The surface covered by this antibody Fv lay on a MerR family transcriptional regulator from Desulfovibrionaceae. It combined helical patches bearing leucine, isoleucine and glutamate with two strands joined by a short glycine-aspartate turn. All structures and binding effects here were model predictions, and experiments might show otherwise.

Target: MDMEKRAEAQPPSSSKRLVIAQVIEMTGLEETTVLELISLEWVSPVTTGDGHYLFETRDLYRLNKLSRLCKDLDITPTGGSIIVDLLDRVEKLEARIEEMRKLI

Starting design: VH: QVQLVQSGAEVKKPGASVKVSCKASGYTVAALHTHWVRQAPGQGLEWMGRIGPDPSDTKYAPRLQDRVTMTRDTSTSTVYMELSSLRSEDTAVYYCARSYLKKPSYWGQGTTVTVSS VL: DVVMTQSPLSLPVTLGQPASISCKSSQSLLNEDGLTLLNWFQQRPGQSPRRLIYEASKRISGVPDRFSGSGSGTDFTLKISRVEAEDVGVYYCMQTVTDTSTFGQGTRLEIK

Co-folded model of the target and the binder:
């Protein structure tokens, strides 16, 4: 959301965060898997004092990508999480190489 | 049964400080706040503050914020609560606690702090 | 700070009869994510507190179904459908909607 175009009083929160039950439903991941990914700091939701995790849209996107990759490759979520991170790193490096080629 | 283990009872004089530890033993649900709650003899529960998984997410009860400090040592899975400038009314049982959704809360066994001259 | 007011402060109940405890907050406990952050705790004599209810109406695992929570906004109720001897203790409501949590004064439940 582009907050720069507003000149009015403060708007309400622009993003609806998701509780863990919604994340489980939308990704098909088990609760224990999501909790393990939090403990590994692979996903870092906001927490409440009484123990809710509040996930943002980008967290859901990453968790869905992980879920699909684990299903397609028949691998553990822990292994899949490493693969997702490595793929993201490769994509970033490839983008940087292409940008450098434009400077030559 | 107890998954949070607190340090032992303390007897202190007015003006001293006390530091109570709370160590997670065995199972740990990731990235939860740890709360400190105290209860003076015959009195109700008083929330003292909380420390988050990120120490920058620390909040104290306004009545205590000048005297309480909460810290954590991730290498030992231990949270500390330090209360300074002790007074007789600080005599209480001090509890640490964590909560996760519908699971039973994890409470420490309580630490009795007695402040007397 | 959010003030949490319980009534009654003392509740003598006949064994097997229902009990009802009120908790009122000085401001709404509904947060921006649509969660009602009201908890109920029980403290039996000589024991650490335990949580009974989260999100105003949701029972903690292992809590008997005779305990129920209801309410919204600023008015909340804990009900025990049939009081048993083991229910003796002090009951607290607690809000976590703000950065600084607060407890109610407590309601002492006794068998008369």
């Amino acid at each position: 959301m582009d907050m720069e175009k507003r000149a009015e009083a403060q708007p309400p929160s622009s993003s609806k965060r998701l509780v863990i039950a919604q994340v489980i439903e939308m990704t098909g991941l088990e609760e224990t898997t999501v909790l393990e990914l939090i403990s590994l700091e692979w996903v870092s939701p906001v927490t409440t004092g009484d123990g809710h995790y509040l996930f943002e849209t980008r967290d859901l996107y990453r968790l869905n990508k992980l879920s699909r990759l684990c299903k397609d490759l028949d691998i553990t979520p822990t292994g899949g999480s490493i693969i997702v991170d490595l793929l993201d790193r490769v994509e970033k490096l490839e983008a940087r190489i292409e940008e450098m080629r434009k400077l030559i | 049964q107890v998954q949070l283990v607190q340090s032992g009872a303390e007897v202190k004089k007015p003006g001293a400080s006390v530091k109570v530890s709370c160590k997670a033993s065995g199972y740990t649900v990731a990235a939860l706040h740890t709360h400190w709650v105290r209860q003076a003899p015959g009195q109700g529960l008083e929330w003292m503050g909380r420390i988050g998984p990120d120490p920058s997410d620390t909040k104290y009860a306004p009545r205590l914020q000048d005297r309480v400090t909460m810290t954590r040592d991730t290498s030992t899975s231990t949270v500390y609560m330090e209360l300074s400038s002790l007074r007789s009314e600080d005599t209480a049982v001090y509890y640490c606690a964590r909560s996760y959704l519908k699971k039973p809360s994890y409470w420490g066994q309580g630490t009795t702090v007695t402040v007397s001259s | 700070d959010v003030v949490m007011t319980q009534s009654p402060l003392s509740l003598p109940v006949t064994l097997g009869q229902p009990a009802s405890i009120s908790c009122k907050s000085s401001q709404s406990l509904l947060n921006e994510d649509g969660l009602t952050l009201l908890n109920w705790f029980q403290q039996r004599p000589g024991q650490s507190p335990r949580r009974l209810i989260y999100e105003a109406s949701k029972r903690i695992s292992g809590v008997p179904d005779r305990f129920s929570g209801s309410g919204s906004g600023t008015d909340f109720t804990l009900k025990i459908s049939r009081v048993e001897a083991e229910d003796v203790g002090v009951y607290y409501c607690m809000q976590t909607v703000t950065d600084t949590s607060t407890f109610g004064q407590g309601t002492r439940l006794e068998i008369k």

Residues were numbered sequentially along each chain, without an antibody numbering scheme.

## Design 1

With heavy-chain H33N+S99A+Y100T and light-chain N39L, the antibody was predicted to bind far less readily than the start, which remained the current lead. Heavy-chain His33 had touched target Thr47 to Gly49, and Ser99 target Asp50, which light-chain Asn39 also grazed. Heavy-chain Tyr100 had lain against target Glu31, Leu35 and Tyr53. No reliable pose emerged, so the new contacts were unknown.

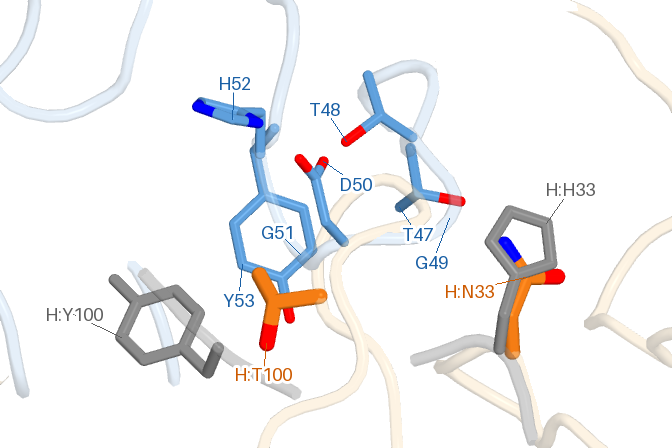
Heavy-chain Y100T+H33N overlaid on the earlier pose, with old side chains gray, new ones orange and target Thr47 to Tyr53 blue. Dashes in these pictures mark polar contacts in a single prediction; the description keeps to bonds found in a majority of the models.

## Design 2

Heavy-chain V29I+L101Y was expected to strengthen the complex greatly, and this became the current lead. In CDR-H1, Ile29 rested on target Leu35, which valine had only brushed. In CDR-H3, Leu101 had met just target His52, whereas tyrosine also reached Ile20 and Gly51 and formed backbone hydrogen bonds with Asp50 and Gly51. The larger side chains probably filled the interface better, though neither was tested alone.

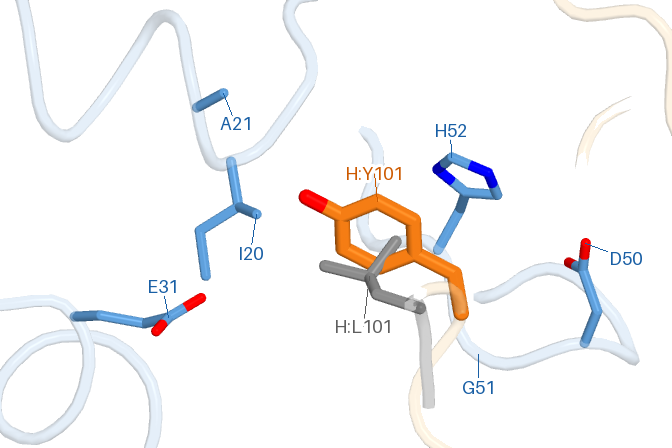
Heavy-chain L101Y beside target Ile20, Asp50, Gly51 and His52.

## Design 3

When heavy-chain L32V was introduced, the modelled complex was far weaker than the current lead's. Both side chains at this CDR-H1 position only grazed target Tyr53, so direct contacts did not explain the drop. Neighbouring Ala31 lost its packing against target Ile38 and Ser39, perhaps reflecting a shifted loop.

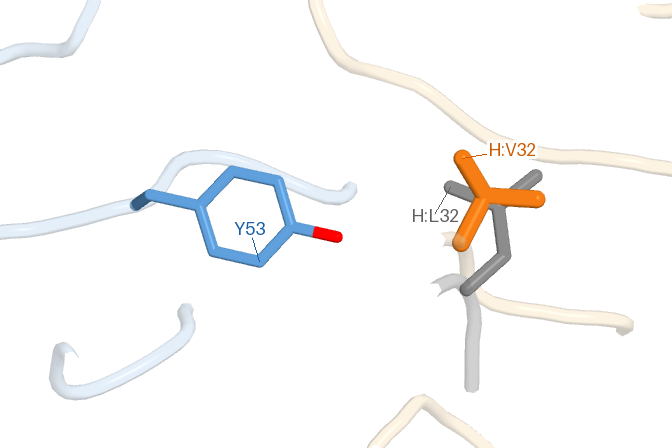
Heavy-chain L32V near target Tyr53.

## Design 4

Were heavy-chain I29Y+Y101F and light-chain E32L+N39P made, recognition was predicted to deteriorate sharply. The light-chain changes removed the groups that had formed a salt bridge with target Arg17 and a hydrogen bond with Asp50. The heavy-chain changes altered residues lying against target Leu35, Ile20 and His52. The antibody could not be placed dependably, and no single change could be blamed.

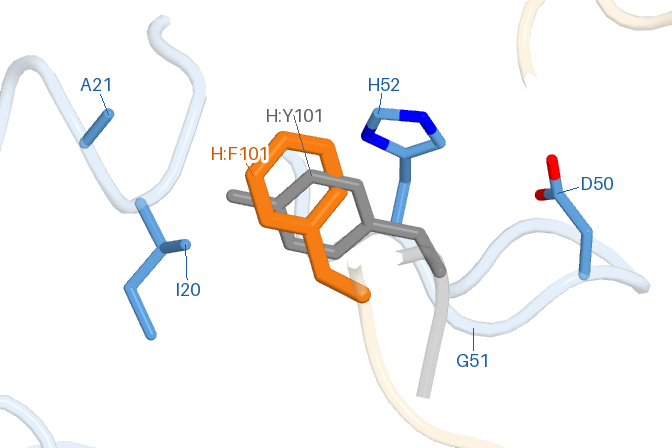
Heavy-chain Y101F overlaid on the earlier pose near target Ile20 and His52.

## Design 5

Carrying heavy-chain H33Y+P53N+Y101T+K102H, the antibody was computed to bind much less readily. Thr101 kept target Gly51 and His52 but lost Ile20 and the backbone bond to Asp50, while His102 gave up lysine's salt bridge to target Glu31. Those losses plausibly outweighed Tyr33's added contact with target Thr48. Heavy-chain Asn53 made no lasting contact.

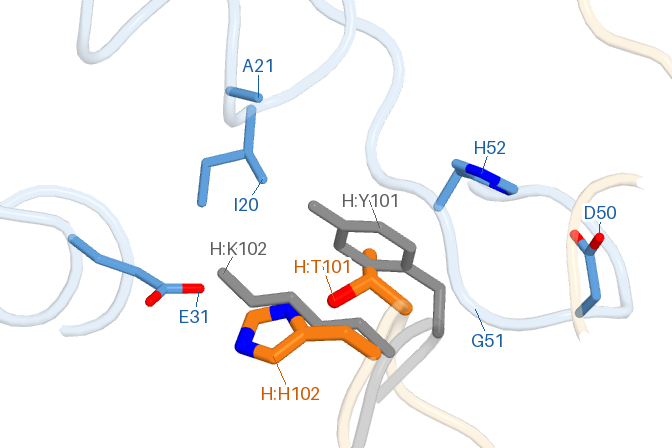
Heavy-chain Y101T+K102H with target Ile20, Glu31 and His52.

## Design 6

Heavy-chain Y101Q with light-chain S101T was expected to weaken the complex severely, and gave no trustworthy pose. Light-chain Ser101 had only skimmed target Gly49, so losing the heavy-chain aromatic ring beside target Ile20 and His52 seemed the likelier cause.

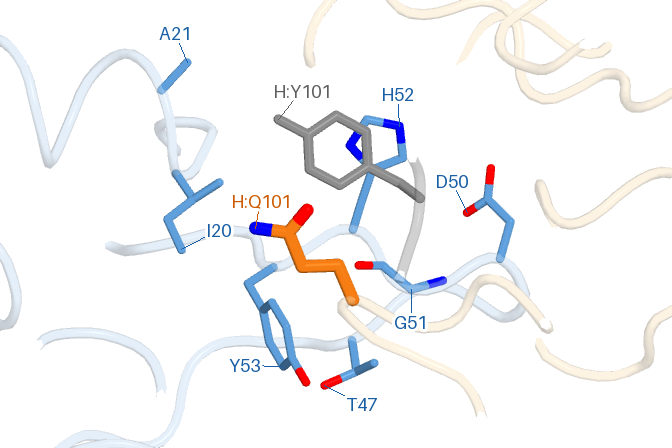
Heavy-chain Y101Q overlaid on the earlier pose near target Ile20 and Asp50 to Tyr53.

## Design 7

When heavy-chain A31Y was introduced, the predicted complex was weaker. This CDR-H1 residue kept its backbone bond to target Tyr53 and traded Ile38 for Leu35 and Glu36. However, heavy-chain Tyr100 lost its contact with target Leu35, suggesting that the bulky new ring disturbed existing packing.

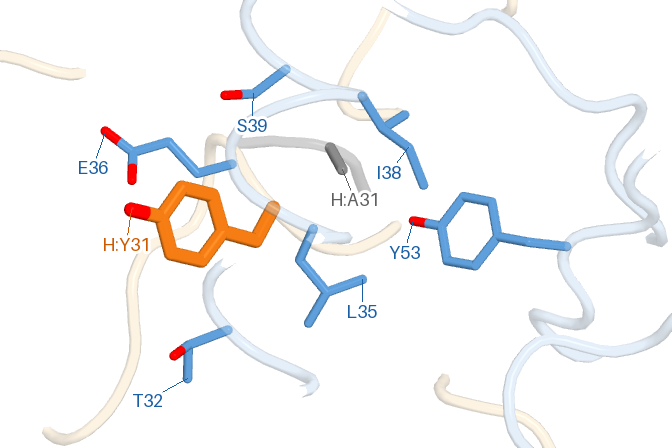
Heavy-chain A31Y among target Leu35, Glu36, Ile38 and Ser39.

## Design 8

With heavy-chain T28N+L32F+D54K+S99L, recognition was predicted to improve, and all four changes entered the current lead. Asn28 gained a hydrogen bond to target Ser39, while Phe32 and Leu99 replaced glancing contacts with packing on target Leu35 and Asp50, respectively. In CDR-H2, Asp54 had sat near the similarly negative target Glu41, and lysine now lay against it, probably relieving repulsion. The contributions could not be separated.

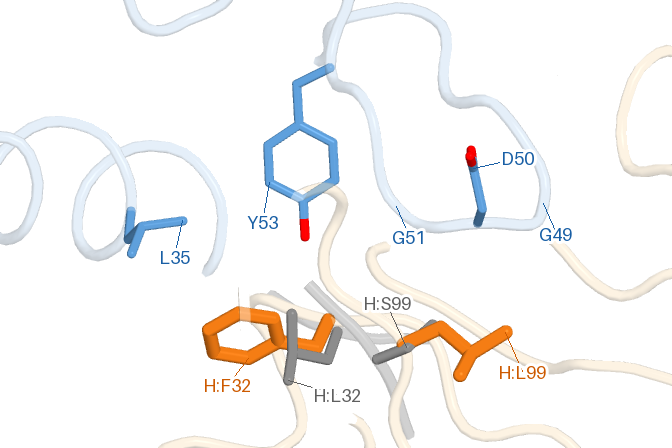
Heavy-chain S99L+L32F with target Leu35, Asp50 and Tyr53.

## Design 9

Bearing heavy-chain Y100T alone, the antibody was predicted to bind far less readily, with no dependable pose. Tyr100 had hydrogen-bonded to target Glu31 and nestled against Glu31, Leu35 and Tyr53. Threonine also offered a hydroxyl, but presumably lacked the reach and broad surface to span those residues.

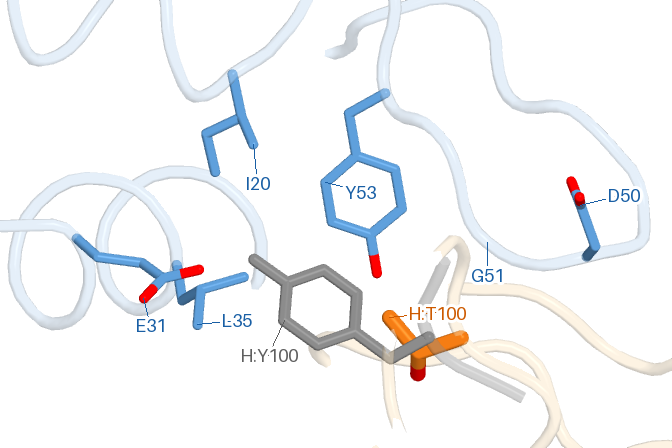
Heavy-chain Y100T overlaid on the earlier pose near target Glu31, Leu35 and Tyr53.

## Design 10

Heavy-chain Y101N with light-chain T96Y was expected to weaken the complex greatly. In CDR-L3, Tyr96 added contact with target Thr48 and a backbone bond to Gly49. Heavy-chain Asn101, however, kept only target His52, losing Ile20 and the bond to Asp50. The light-chain gains apparently could not offset the heavy-chain losses, although Tyr96 might itself have been unfavorable.

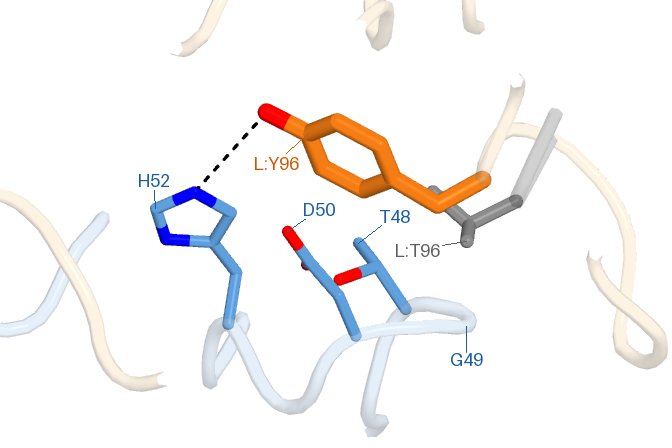
Light-chain T96Y beside target Thr48, Gly49 and Asp50.

## Design 11

When heavy-chain L99H+Y100N was introduced, the computed complex was much weaker. His99 scarcely reached target Asp50, where leucine had rested. Asn100 hydrogen-bonded to target Tyr53 but lost tyrosine's packing and its bond to Glu31. A small polar group seemed a poor substitute for the ring.

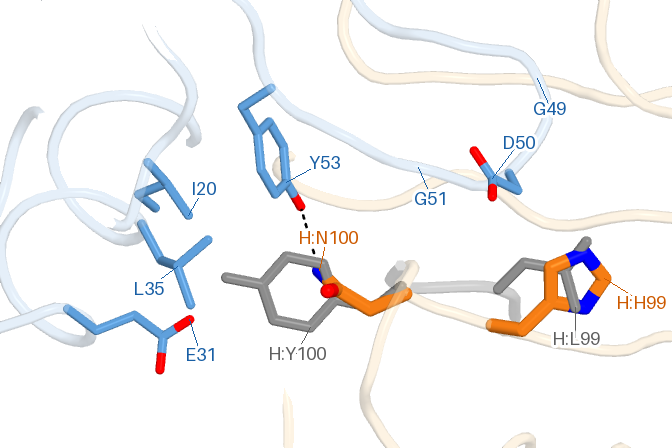
Heavy-chain Y100N+L99H with target Glu31, Leu35, Asp50 and Tyr53.

## Design 12

Were heavy-chain H33Y made, recognition was predicted to continue about unaltered, so the current lead stood. Histidine had hydrogen-bonded to target Thr47 and the Thr48 backbone. Tyrosine bonded to the Thr47 backbone and covered Thr47 to Gly49, but packing lost elsewhere, on target Leu35 and Ile38, may have cancelled any benefit.

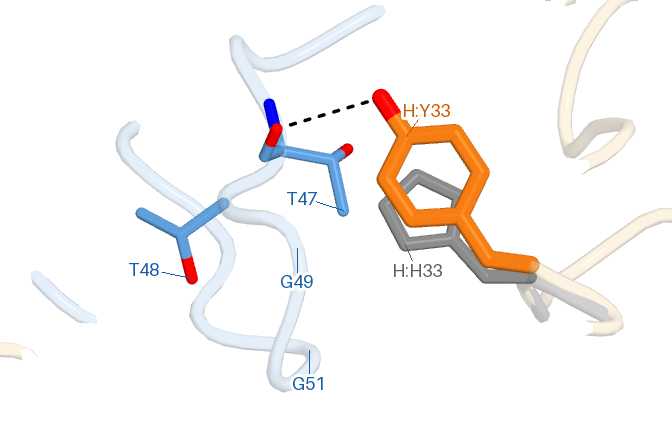
Heavy-chain H33Y beside target Thr47, Thr48 and Gly49.

## Design 13

With heavy-chain N28T+F32P+H33Y+P53R, the antibody was modelled to bind about as before, and the changes were not kept. Thr28 lost the bond to target Ser39, and position 32 moved from target Leu35 to Thr47, Gly51 and Tyr53. Tyr33 covered target Thr47 to Gly49, while heavy-chain Arg53 met target Ser39 instead of Ile38, Thr47 and Tyr53. Gains and losses apparently balanced.

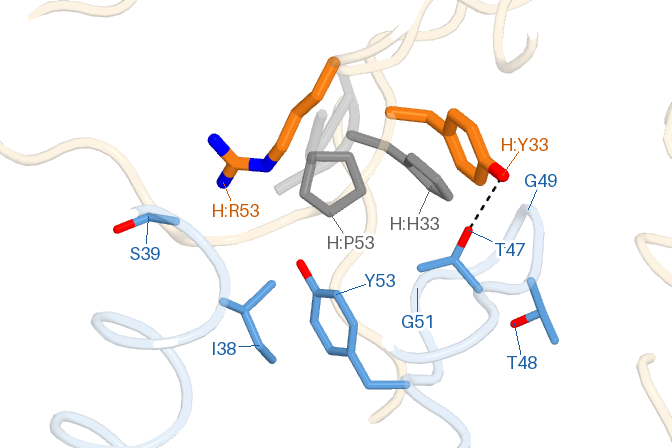
Heavy-chain H33Y+P53R with target Ile38, Ser39 and Thr47 to Gly49.

## Design 14

Heavy-chain A31M was expected to leave the complex essentially unchanged, and was not adopted. Methionine retained alanine's contacts with target Leu35 and Tyr53 and added Glu36, while heavy-chain Asn28 and Ala30 lost target Ser39. Its flexibility may have made it easier to accommodate than tyrosine, though that was tried on an earlier lead.

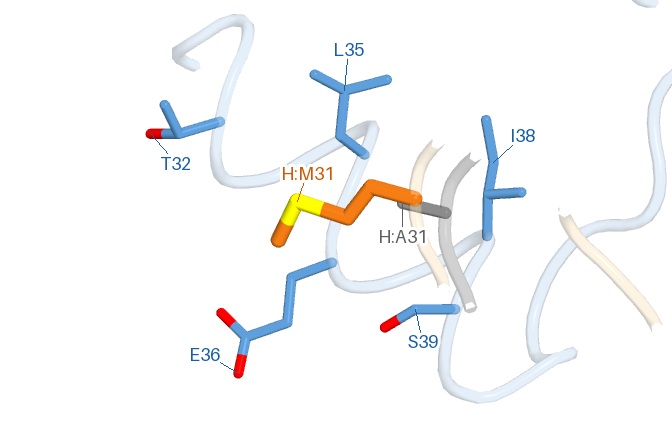
Heavy-chain A31M near target Leu35, Glu36 and Ser39.

## Design 15

When heavy-chain Y100M and light-chain N31W+N39R+T96N were introduced, the predicted complex was far weaker and its pose uncertain. Light-chain Asn31 and Asn39 had made only faint contacts, and Thr96 had rested on target Gly49 and Asp50. Losing the ring and hydroxyl of heavy-chain Tyr100 was a plausible cause, though the light-chain changes could have contributed.

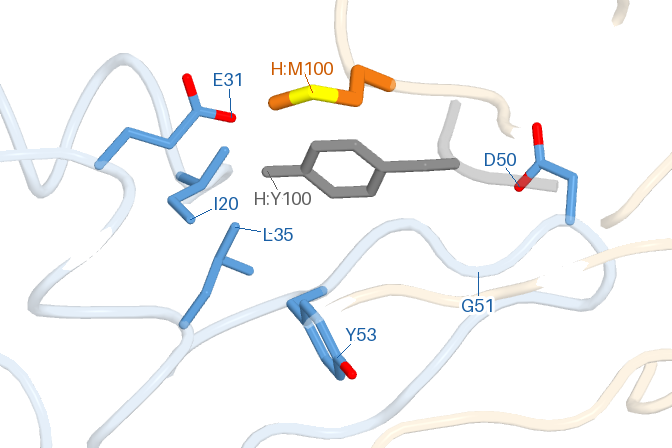
Heavy-chain Y100M with target Glu31, Leu35 and Tyr53.

## Design 16

With heavy-chain H33L, recognition was predicted to improve, making this the current lead. Leucine gave up histidine's hydrogen bonds and lay against target Thr47 and Gly49. In CDR-H2, Asp57 now hydrogen-bonded to target Thr47, and Lys54 left target Glu41 and bonded to the Pro45 backbone. A compact nonpolar residue may have suited this spot better than histidine or tyrosine by letting neighbours supply the polar contacts.

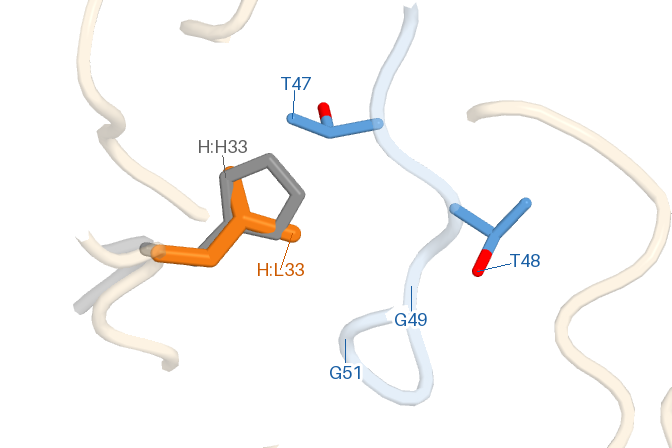
Heavy-chain H33L beside target Thr47, Thr48 and Gly49.

## Design 17

Carrying light-chain V97L, the antibody was computed to bind much as before, so valine stayed. Neither residue at this CDR-L3 position touched the target consistently, which probably explained the indifference.

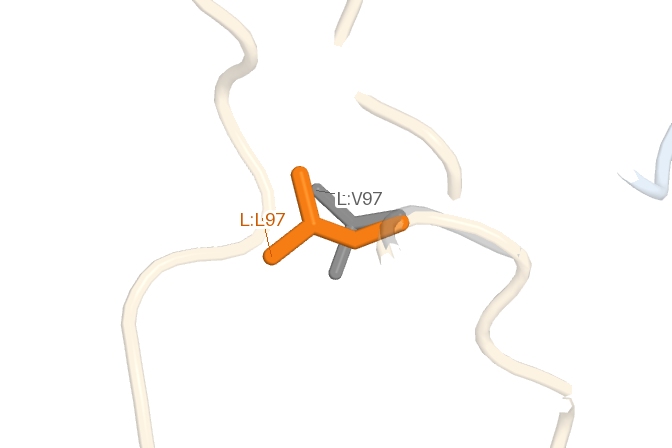
Light-chain V97L, with the old binder overlaid on the new pose and no target residue close enough to draw.

## What the predictions favored

Design 16 was the best overall, with a confidently modelled interface and far better predicted binding than the start. It carried heavy-chain T28N+V29I+L32F+H33L+D54K+S99L+L101Y.

Final design: VH: QVQLVQSGAEVKKPGASVKVSCKASGYNIAAFLTHWVRQAPGQGLEWMGRIGPKPSDTKYAPRLQDRVTMTRDTSTSTVYMELSSLRSEDTAVYYCARLYYKKPSYWGQGTTVTVSS VL: DVVMTQSPLSLPVTLGQPASISCKSSQSLLNEDGLTLLNWFQQRPGQSPRRLIYEASKRISGVPDRFSGSGSGTDFTLKISRVEAEDVGVYYCMQTVTDTSTFGQGTRLEIK

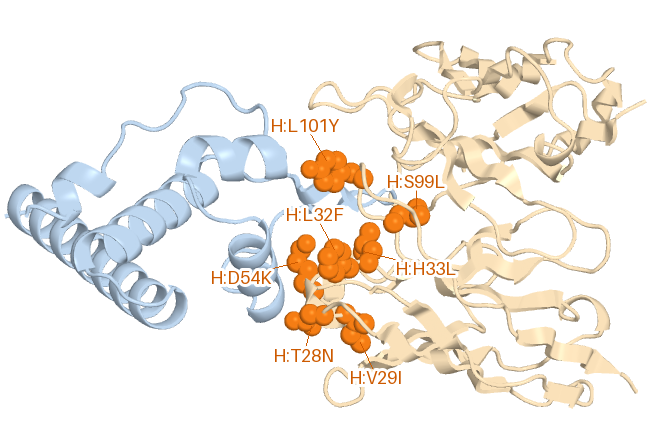
The whole final complex, with the target pale blue, the binder pale orange and side chains differing from the start as orange spheres.

The predictions favored two tyrosines in CDR-H3: Tyr100 against target Glu31, Leu35 and Tyr53, and Tyr101 against target Ile20 and His52. Around them, the preferred heavy chain placed hydrophobic Phe32 on target Leu35, Leu33 on Thr47 and Gly49, and Leu99 on Asp50, although only Leu33 was shown to help by itself. Polar residues completed the site, with heavy-chain Asn28 and Asp57 bonding to target Ser39 and Thr47, light-chain Glu32 and Asp33 pairing with target Arg17, and light-chain Glu55 bonding to target His52.

On the heavy chain, the predictions argued against tyrosine at 31, valine at 32 and, more tentatively, an acidic residue at 54 near target Glu41. Above all, they favored keeping both CDR-H3 tyrosines: every design that replaced either was predicted to bind far worse, though Tyr101 was only ever replaced alongside other changes.